# Mutating a minibinder against a Paracoccaceae helix-turn-helix protein

The target was a helix-turn-helix domain-containing protein from Paracoccaceae.

Target sequence: MKNDAVIYVTNHPVTPAAIARHLGICAPMVRPTMGDLGCRMLPGGRYDLAELWRRIWGIDRVPRAWLEAMERPLLSIEAVAEMVGVHSATIRRAGNTRSPKWRLPDHCDLGERTRRYLPLHIEAWLRGEPPEDWLKRQYRPSGPLGLRLRGAGNAQFEVPF

Starting binder sequence: GLEGMSPEERARYLHERLAIAVRAVEFSKSEGRPYTPRLRENIAFLKRNLPPEKRRKFIEWLRRQ

In silico complex, binder last:
């Protein structure tokens, strides 16, 4: 038996530059943004990206095989709109809707104009498939910014014909 | 058309592109917005590449929107 168990990553220290790339923010904003999220700097000047994912998305741990996919930069409203083929205003409004037809995945607001989506959530949503169990929110995340998860979580879509 | 894909990969890819297009059409109609160039390109791609029966259903569905 050569592939018996999923290896999970529960701690993932990364540089502030990696945080900036992941969150899509400039380098000077890393420390204040991470502070607002309740993510403390580790000894040696790094941050735990796995802790960031727990605090933003409520994802407890990530399979090792999915780590690189999780590390990809978070998507802006504009990036999601481009992927879908609609105007960004449509995505912005759909993020606040209760309509079952458009239930976007969870987003986080890192600041007044820094709404972000997890690429794996958007990709599952685009395919109309529930995300893998490990990728689902396991608990309500908390943070000093009053970070809000809005969305259907497990949105499913079937082509209507 | 989709060079280098197995039949299963092609079917999956076309299904994903179709689901995206349908969702984008529904979003656009609900907002009263014209289709973006990206959406029009995806619709054209699907009209060229979907299997004939699915293509016919897609075109009929589009007409009703």
């Amino acid at each position: 038996m050569k592939n018996d168990a999923v290896i999970y990553v529960t701690n993932h220290p990364v540089t502030p530059a990696a945080i900036a790339r992941h969150l899509g923010i400039c380098a000077p904003m890393v420390r204040p943004t991470m502070g607002d999220l309740g993510c403390r700097m580790l000894p040696g000047g790094r941050y735990d990206l796995a802790e960031l994912w727990r605090r933003i998305w409520g994802i407890d741990r990530v399979p090792r095989a999915w780590l690189e996919a999780m590390e990809r930069p978070l998507l802006s409203i504009e990036a999601v709109a481009e992927m879908v083929g609609v105007h960004s205003a449509t995505i912005r409004r759909a993020g606040n809707t209760r309509s079952p037809k458009w239930r976007l995945p969870d987003h986080c607001d890192l600041g007044e104009r820094t709404r972000r989506y997890l690429p794996l959530h958007i990709e599952a949503w685009l395919r109309g498939e529930p995300p893998e169990d490990w990728l689902k929110r396991q608990y309500r995340p908390s943070g000093p910014l009053g970070l809000r998860l809005r969305g259907a979580g497990n949105a499913q879509f079937e082509v209507p014909f | 058309g989709l060079e280098g894909m197995s039949p299963e990969e092609r079917a999956r890819y076309l299904h994903e592109r179709l689901a995206i297009a349908v969702r984008a059409v529904e979003f656009s109609k609900s907002e009263g917005r014209p289709y973006t160039p990206r959406l029009r390109e995806n619709i054209a791609f699907l009209k060229r590449n979907l299997p004939p029966e699915k293509r016919r259903k897609f075109i009929e569905w589009l007409r009703r929107q």

All structures were computer models, and every effect on binding was predicted from them rather than measured.

## Arg12→Lys

In the starting design, which served as the baseline, Arg12 on the binder's first helix formed a salt bridge with target Glu129. Arg12→Lys gave a binder predicted to be on par with the baseline.

Lys12 kept the positive charge but made no consistent contact with the target, which suggested that the salt bridge contributed little. The mutation was not kept.

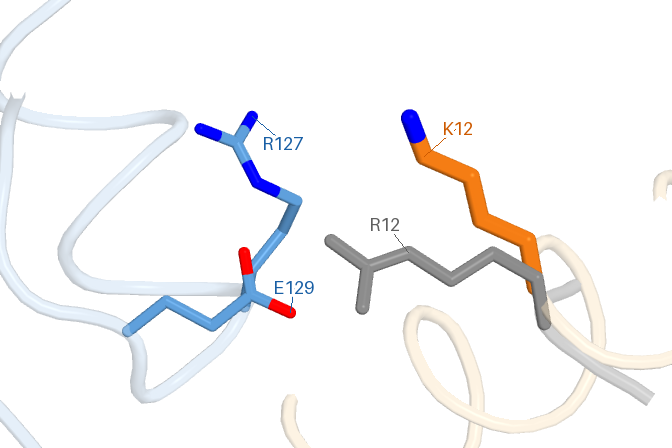
Arg12→Lys near target Arg127 and Glu129, with the old side chain gray, the new one orange and target residues blue. The close-ups each come from a single predicted structure, whose polar contacts are dashed; only those that persist from model to model count as bonds in the text.

## Val22→Ile, Arg23→Thr and Phe27→Asp

On the first helix, binder Val22 lay against target Phe157, Pro160 and Phe161. Arg23 hydrogen-bonded to the backbone of target Trp125 and touched Trp125 and Phe157, while Phe27 nestled among target Thr90, Ala94, Trp102 and Trp125. The prediction classed this mutant as strongly affinity-reducing.

It could not be placed reliably on the target. Putting a charged aspartate among aromatic rings was a plausible cost, but the simultaneous loss of Arg23 prevented assigning blame.

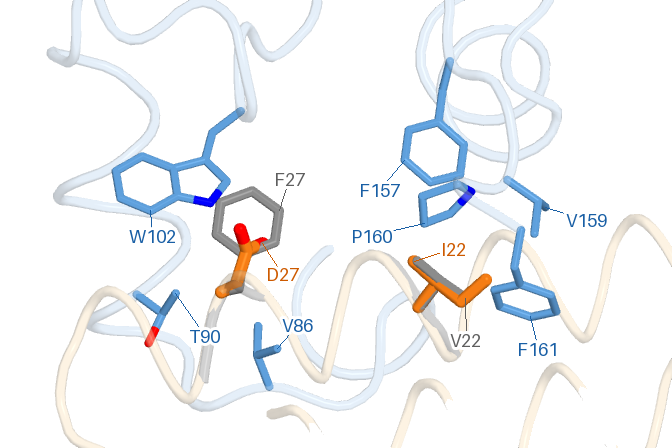
Phe27→Asp and Val22→Ile laid onto the earlier design's pose, with target Thr90, Trp102, Phe157 and Phe161.

## Ala19→Lys, Ser30→Glu and Arg33→Leu

On the binder's first helix, Ala19 touched target Phe157 and Ser30 touched target Trp102. In the following loop, Arg33 rested on target His87, close to the like charge of target Arg93. Relative to the baseline, these mutations were predicted to make a far better binder.

Lys19 still met Phe157 and added a hydrogen bond to the backbone of target Arg127. Glu30 stayed on Trp102 and formed a salt bridge with target Lys101. Leu33 kept the His87 contact, presumably without the repulsion. Each change could have helped, although binder Arg38 lost its packing against target Glu82. This mutant became the baseline.

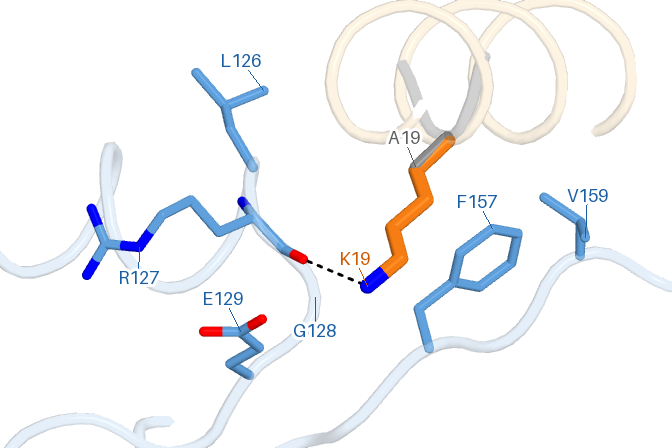
Ala19→Lys beside target Leu126, Arg127, Gly128 and Phe157.

## Lys19→Gln

Binder Lys19 bonded to the target's Arg127 backbone and leaned on its Phe157. With Lys19→Gln, the binder was predicted to be poorer than the baseline.

Gln19 retained the Phe157 contact but lacked the hydrogen bond, and the salt bridge from binder Glu30 to target Lys101 also disappeared. The shorter, neutral amide was probably a weaker partner for the backbone than lysine's charged tip.

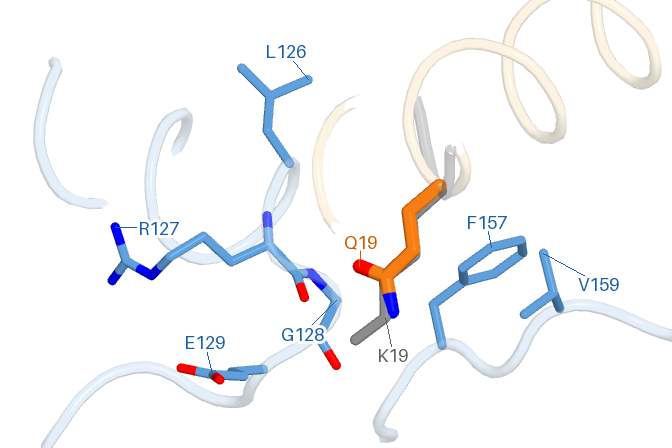
Lys19→Gln with target Arg127, Phe157 and Val159.

## Lys19→Ser, Glu30→Met and Phe58→Met

Lys19 contacted target Arg127 and Phe157, Glu30 contacted target Lys101 and Trp102, and Phe58, on the binder's third helix, touched target Phe161. The mutant's predicted classification was affinity-reducing.

Ser19 only grazed the target. The methionines preserved packing, but Met30 could not form a salt bridge. Elsewhere, binder His15 picked up a hydrogen bond to the Arg127 backbone, and binder Arg38 again packed against target Glu82. These gains apparently failed to offset the losses.

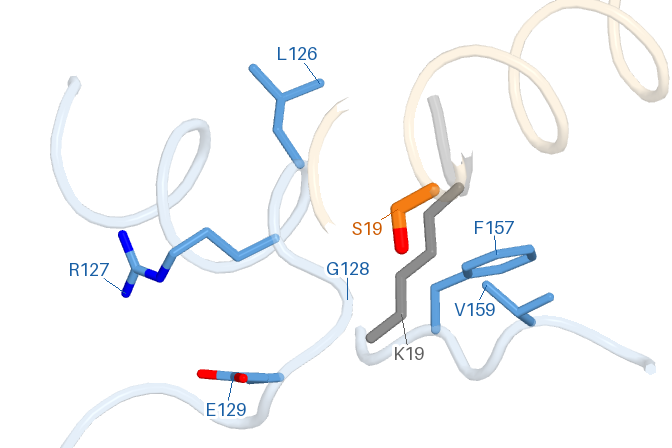
Lys19→Ser near target Leu126, Arg127, Gly128, Phe157 and Val159.

## Ala24→Thr, Glu30→Arg and Glu31→Ala

Along the first helix, Ala24 sat against target Val84, Glu30 met target Lys101 and Trp102, and Glu31 touched target Thr90 while pairing with target Arg93. Compared with the baseline, these mutations made a far poorer predicted binder.

No trustworthy bound arrangement emerged. Removing both acids and adding arginine near a positive patch probably spoiled the charge match, though crowding by the larger Thr24 was also possible.

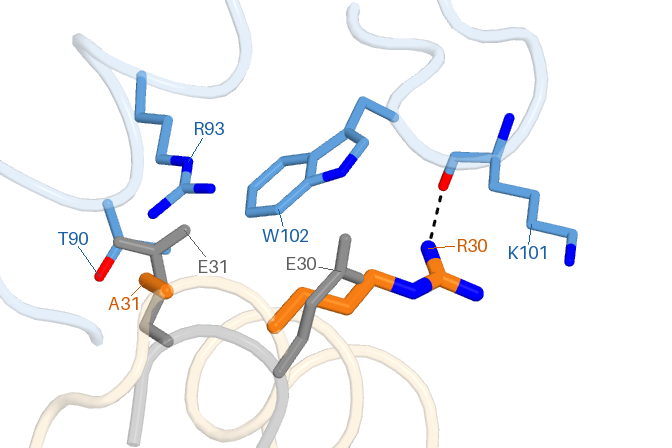
Glu30→Arg and Glu31→Ala with target Thr90, Arg93, Lys101 and Trp102.

## Thr36→Ser

Thr36, in the binder's loop, hydrogen-bonded to the backbone of target Gly85 and fitted against target Gly85, Val86 and His87. Thr36→Ser was expected to bind far more weakly than the baseline.

Ser36 kept the hydrogen bond but lost the packing, and a new contact between binder Glu26 and target Trp102 did not compensate. Serine lacks only threonine's methyl group, so that small nonpolar group appeared to matter greatly here.

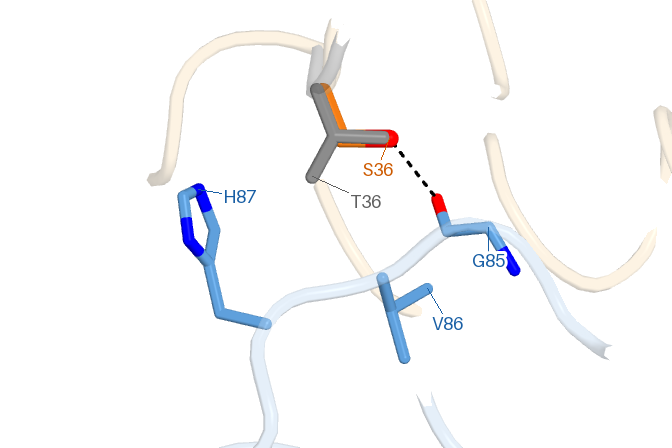
Thr36→Ser beside target Gly85, Val86 and His87.

## Val22→Ile

In the baseline, binder Val22 touched Phe157, Val159, Pro160 and Phe161 in the target's C-terminal tail. Val22→Ile alone was classed as roughly affinity-neutral in the prediction.

Ile22 met the same residues, suggesting that the tail accommodated an extra carbon without rewarding it. The earlier loss involving this mutation therefore more likely came from Arg23→Thr, Phe27→Asp or both. Valine was retained.

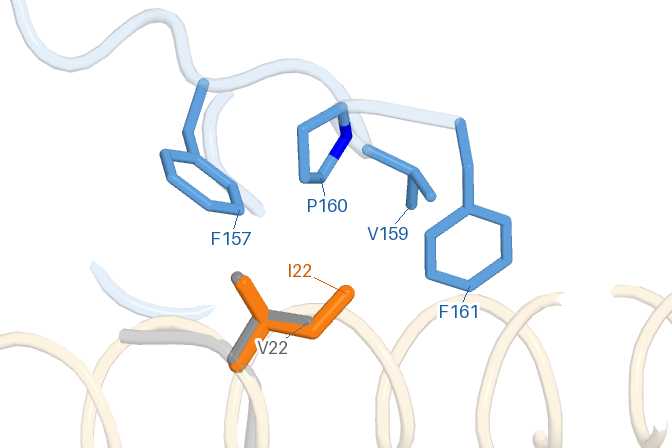
Val22→Ile among target Phe157, Val159, Pro160 and Phe161.

## Arg23→Ser

Binder Arg23 lay against target Trp125 and Phe157 and bonded to the Trp125 backbone. Relative to the baseline, Arg23→Ser made the modelled binding far poorer.

Ser23 touched only Phe157, and neighbouring binder Val22 lost contact with target Phe157 and Phe161. Arginine's length and hydrogen-bonding tip seemed to secure Trp125 while also supporting the packing of the tail.

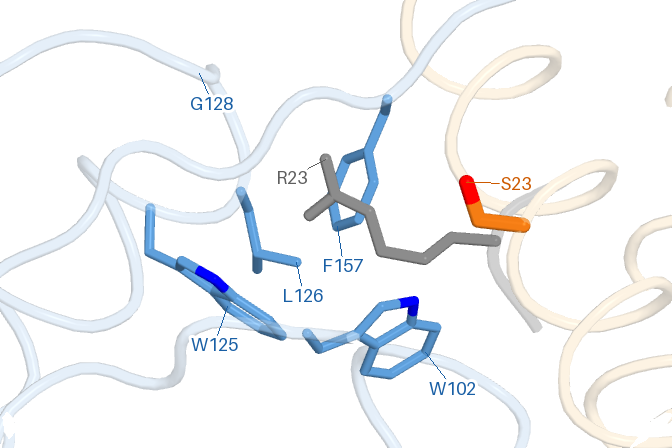
Arg23→Ser with target Trp102, Trp125, Leu126 and Phe157.

## Lys19→Glu, Arg23→Trp and Leu33→Asn

Binder Lys19 and Arg23 bonded to the target backbone at Arg127 and Trp125, respectively, and Leu33 rested on target His87. Together, the mutations gave a binder predicted to be far poorer than the baseline.

Its position on the target was too uncertain to read contacts from. Glutamate cannot donate lysine's hydrogen bond, and rigid tryptophan is a poor mimic of arginine, so either could have contributed, as could the more polar Asn33.

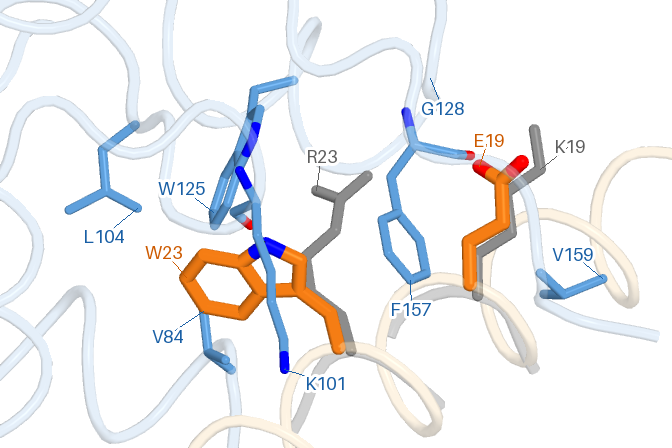
Arg23→Trp and Lys19→Glu near target Trp125, Gly128, Phe157 and Val159.

## Trp61→Ala

Trp61, on the binder's third helix, covered target Pro160 and Phe161. The computed classification of Trp61→Ala was strongly affinity-reducing.

The model no longer settled on a dependable complex. A broad indole ring suits both proline and phenylalanine, and alanine probably left too little surface to hold the end of the tail.

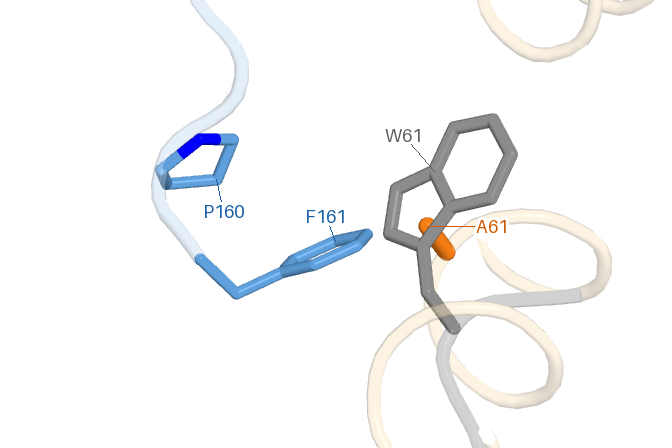
Trp61→Ala beside target Pro160 and Phe161.

## Lys54→Ile

Binder Lys54, on the same helix, also touched target Phe161. Against the baseline, Lys54→Ile was predicted to make a roughly equivalent binder.

Ile54 merely brushed Phe161, while binder Glu26 and Arg38 gained packing with target Trp102 and Glu82, respectively. Either the lysine contact was minor or these gains balanced its loss. The baseline stayed unchanged.

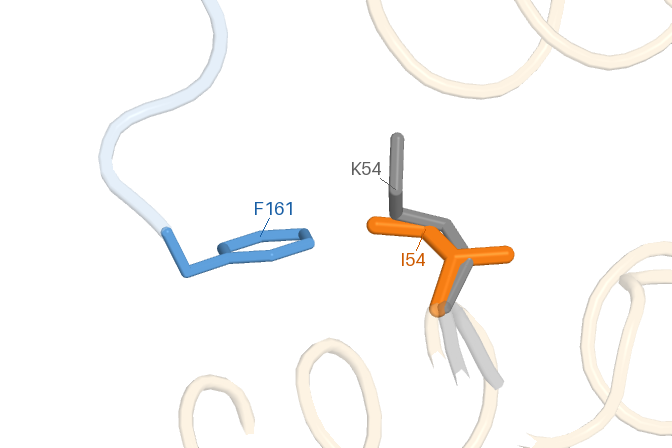
Lys54→Ile next to target Phe161.

## Glu31→Asp

Near the end of the first helix, binder Glu31 touched target Thr90 and formed a salt bridge with target Arg93. Glu31→Asp was predicted to give a better binder than the baseline.

Asp31 preserved those interactions, added a hydrogen bond to Thr90 and packed against Arg93. The shorter side chain apparently placed the same charge where it could engage both partners more fully. This mutant became the baseline.

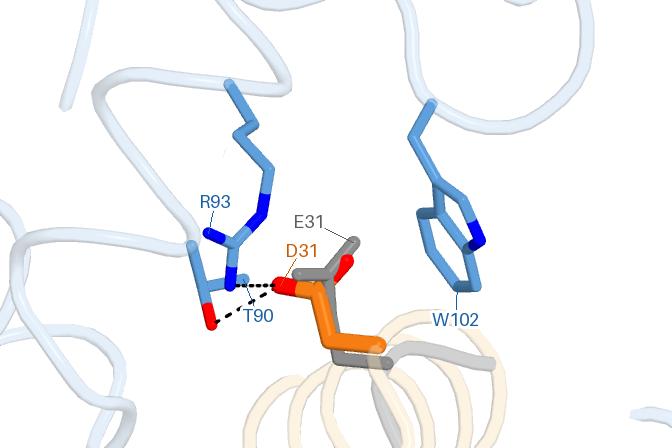
Glu31→Asp with target Thr90, Arg93 and Trp102.

## Glu16→Gly, Arg23→Ile and Asp31→Gln

On the first helix, Glu16 touched target Arg127, and Asp31 engaged target Thr90 and Arg93. Arg23 now bonded to the backbones of both target Trp125 and Leu126. This mutant fell in the strongly affinity-reducing class of predictions.

Gly16 scarcely reached target Leu126. Ile23 lay against target Trp102, Trp125 and Phe157 without hydrogen bonds, and Gln31 kept its packing but lost its polar interactions. Binder Lys19 gained contact with target Val159. Packing seemed unable to replace the polar bonds, though glycine might also have destabilized the helix.

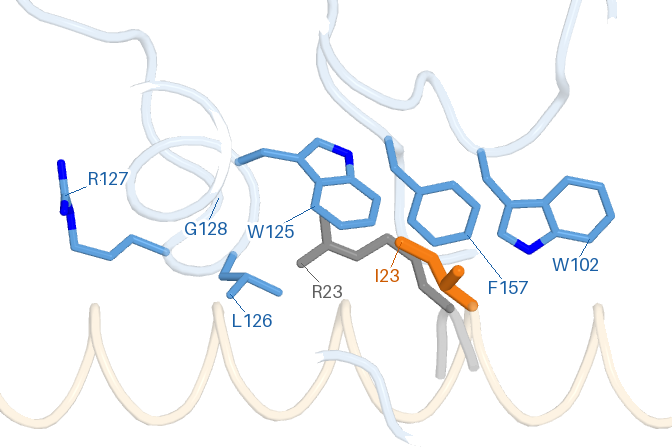
Arg23→Ile among target Trp102, Trp125, Leu126 and Phe157.

## Glu26→Lys, Phe27→Tyr and Phe58→Tyr

Binder Glu26 touched target Trp102, Phe27 sat among target Thr90, Trp102 and Trp125, and Phe58 met target Phe161. Relative to the baseline, the mutations were expected to make a poorer binder.

Lys26 had no stable partner. Tyr27 bonded to the backbone of target Lys101 and kept the tryptophan contacts but left Thr90. Tyr58 stayed on Phe161, and binder His15 gained contact with target Val159. Lost packing at positions 26 and 27 was a possible cause, but no mutation was tested separately.

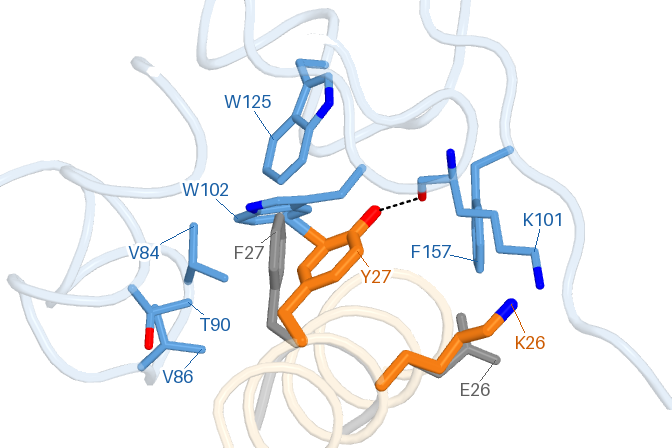
Phe27→Tyr and Glu26→Lys near target Thr90, Lys101, Trp102 and Trp125.

## Arg23→Glu

Binder Arg23 donated hydrogen bonds to the target backbone at Trp125 and Leu126 and touched target Phe157. With Arg23→Glu, predicted binding was far poorer than the baseline's.

Glu23 retained only packing against Trp125. A carboxylate cannot donate hydrogen bonds to backbone carbonyls, which probably explained much of the loss.

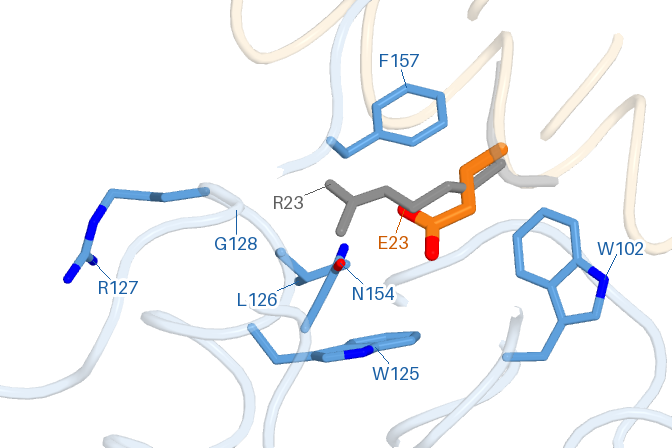
Arg23→Glu beside target Trp125, Leu126 and Phe157.

## Arg23→Gln

A neutral amide next replaced the same arginine, the partner of target Trp125, Leu126 and Phe157. Arg23→Gln was computed to be strongly affinity-reducing.

Gln23 touched only Phe157. Glutamine can donate hydrogen bonds, yet it made none to the target, implying that the site needed arginine's reach, its charged guanidinium group or both.

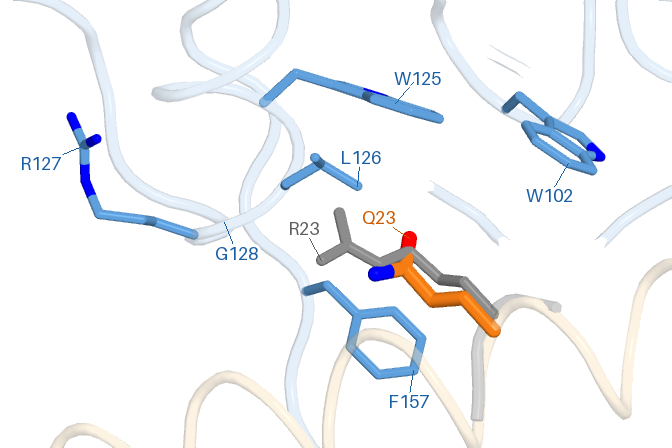
Arg23→Gln with target Trp125, Leu126, Arg127 and Phe157.

## Lys19→Ala

This mutation restored the starting residue where binder Lys19 contacted the target's Arg127 backbone and Phe157. Relative to the baseline, Lys19→Ala made a poorer predicted binder.

Ala19 kept the Phe157 contact and lost the hydrogen bond, as glutamine had. The reversal isolated a benefit from Lys19, probably through that bond, without showing that it explained the whole gain of the earlier triple mutant. Lysine was retained.

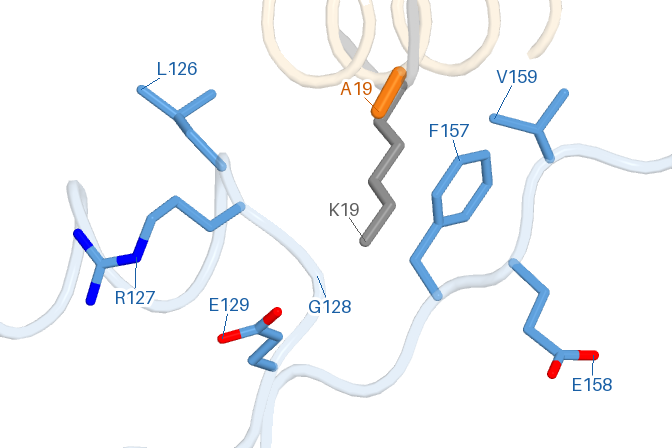
Lys19→Ala near target Arg127, Gly128, Phe157 and Val159.

## The resulting design

The best design carried Ala19→Lys, Ser30→Glu, Glu31→Asp and Arg33→Leu. It was predicted to bind far better than the starting design, and its interface was modelled with confidence.

Final binder sequence: GLEGMSPEERARYLHERLKIAVRAVEFSKEDGLPYTPRLRENIAFLKRNLPPEKRRKFIEWLRRQ

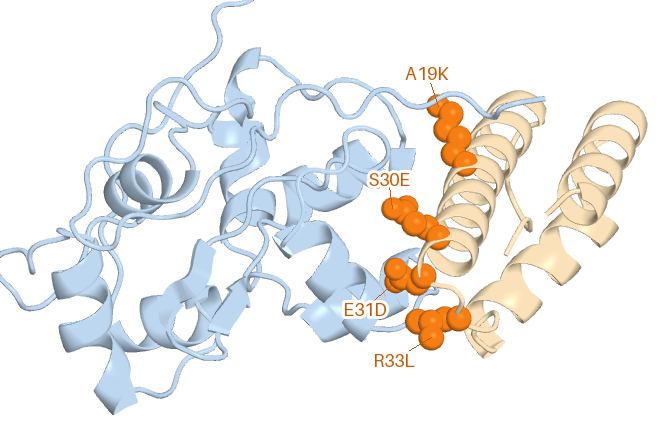
The final complex, with the target pale blue, the binder pale orange and side chains that differ from the start as orange spheres.

## What this target wants from a binder

The predictions favored long, positive hydrogen-bond donors on the first helix, facing the target backbone from Trp125 to Arg127. Binder Arg23 tolerated none of the replacements tried, and Lys19 outperformed both glutamine and alanine. Near target Thr90 and Arg93, they favored a short acid, Asp31. Binder Glu30 and Leu33 belonged to an improved combination, but neither was isolated, and the Glu30 salt bridge was absent from the final model.

The predictions also favored close nonpolar packing: binder Thr36 against the target's Gly85 to His87 loop, and the large ring of binder Trp61 against target Pro160 and Phe161. Binder Phe27 appeared to suit the target's tryptophans, although that evidence came only from combined mutations. Binder positions 12, 22 and 54 accepted the substitutions tried without benefit.

The changes to avoid, by these predictions, were replacing Arg23, shortening Lys19, trimming Thr36 or Trp61 and, less certainly, removing the acids that faced target Arg93 and Lys101.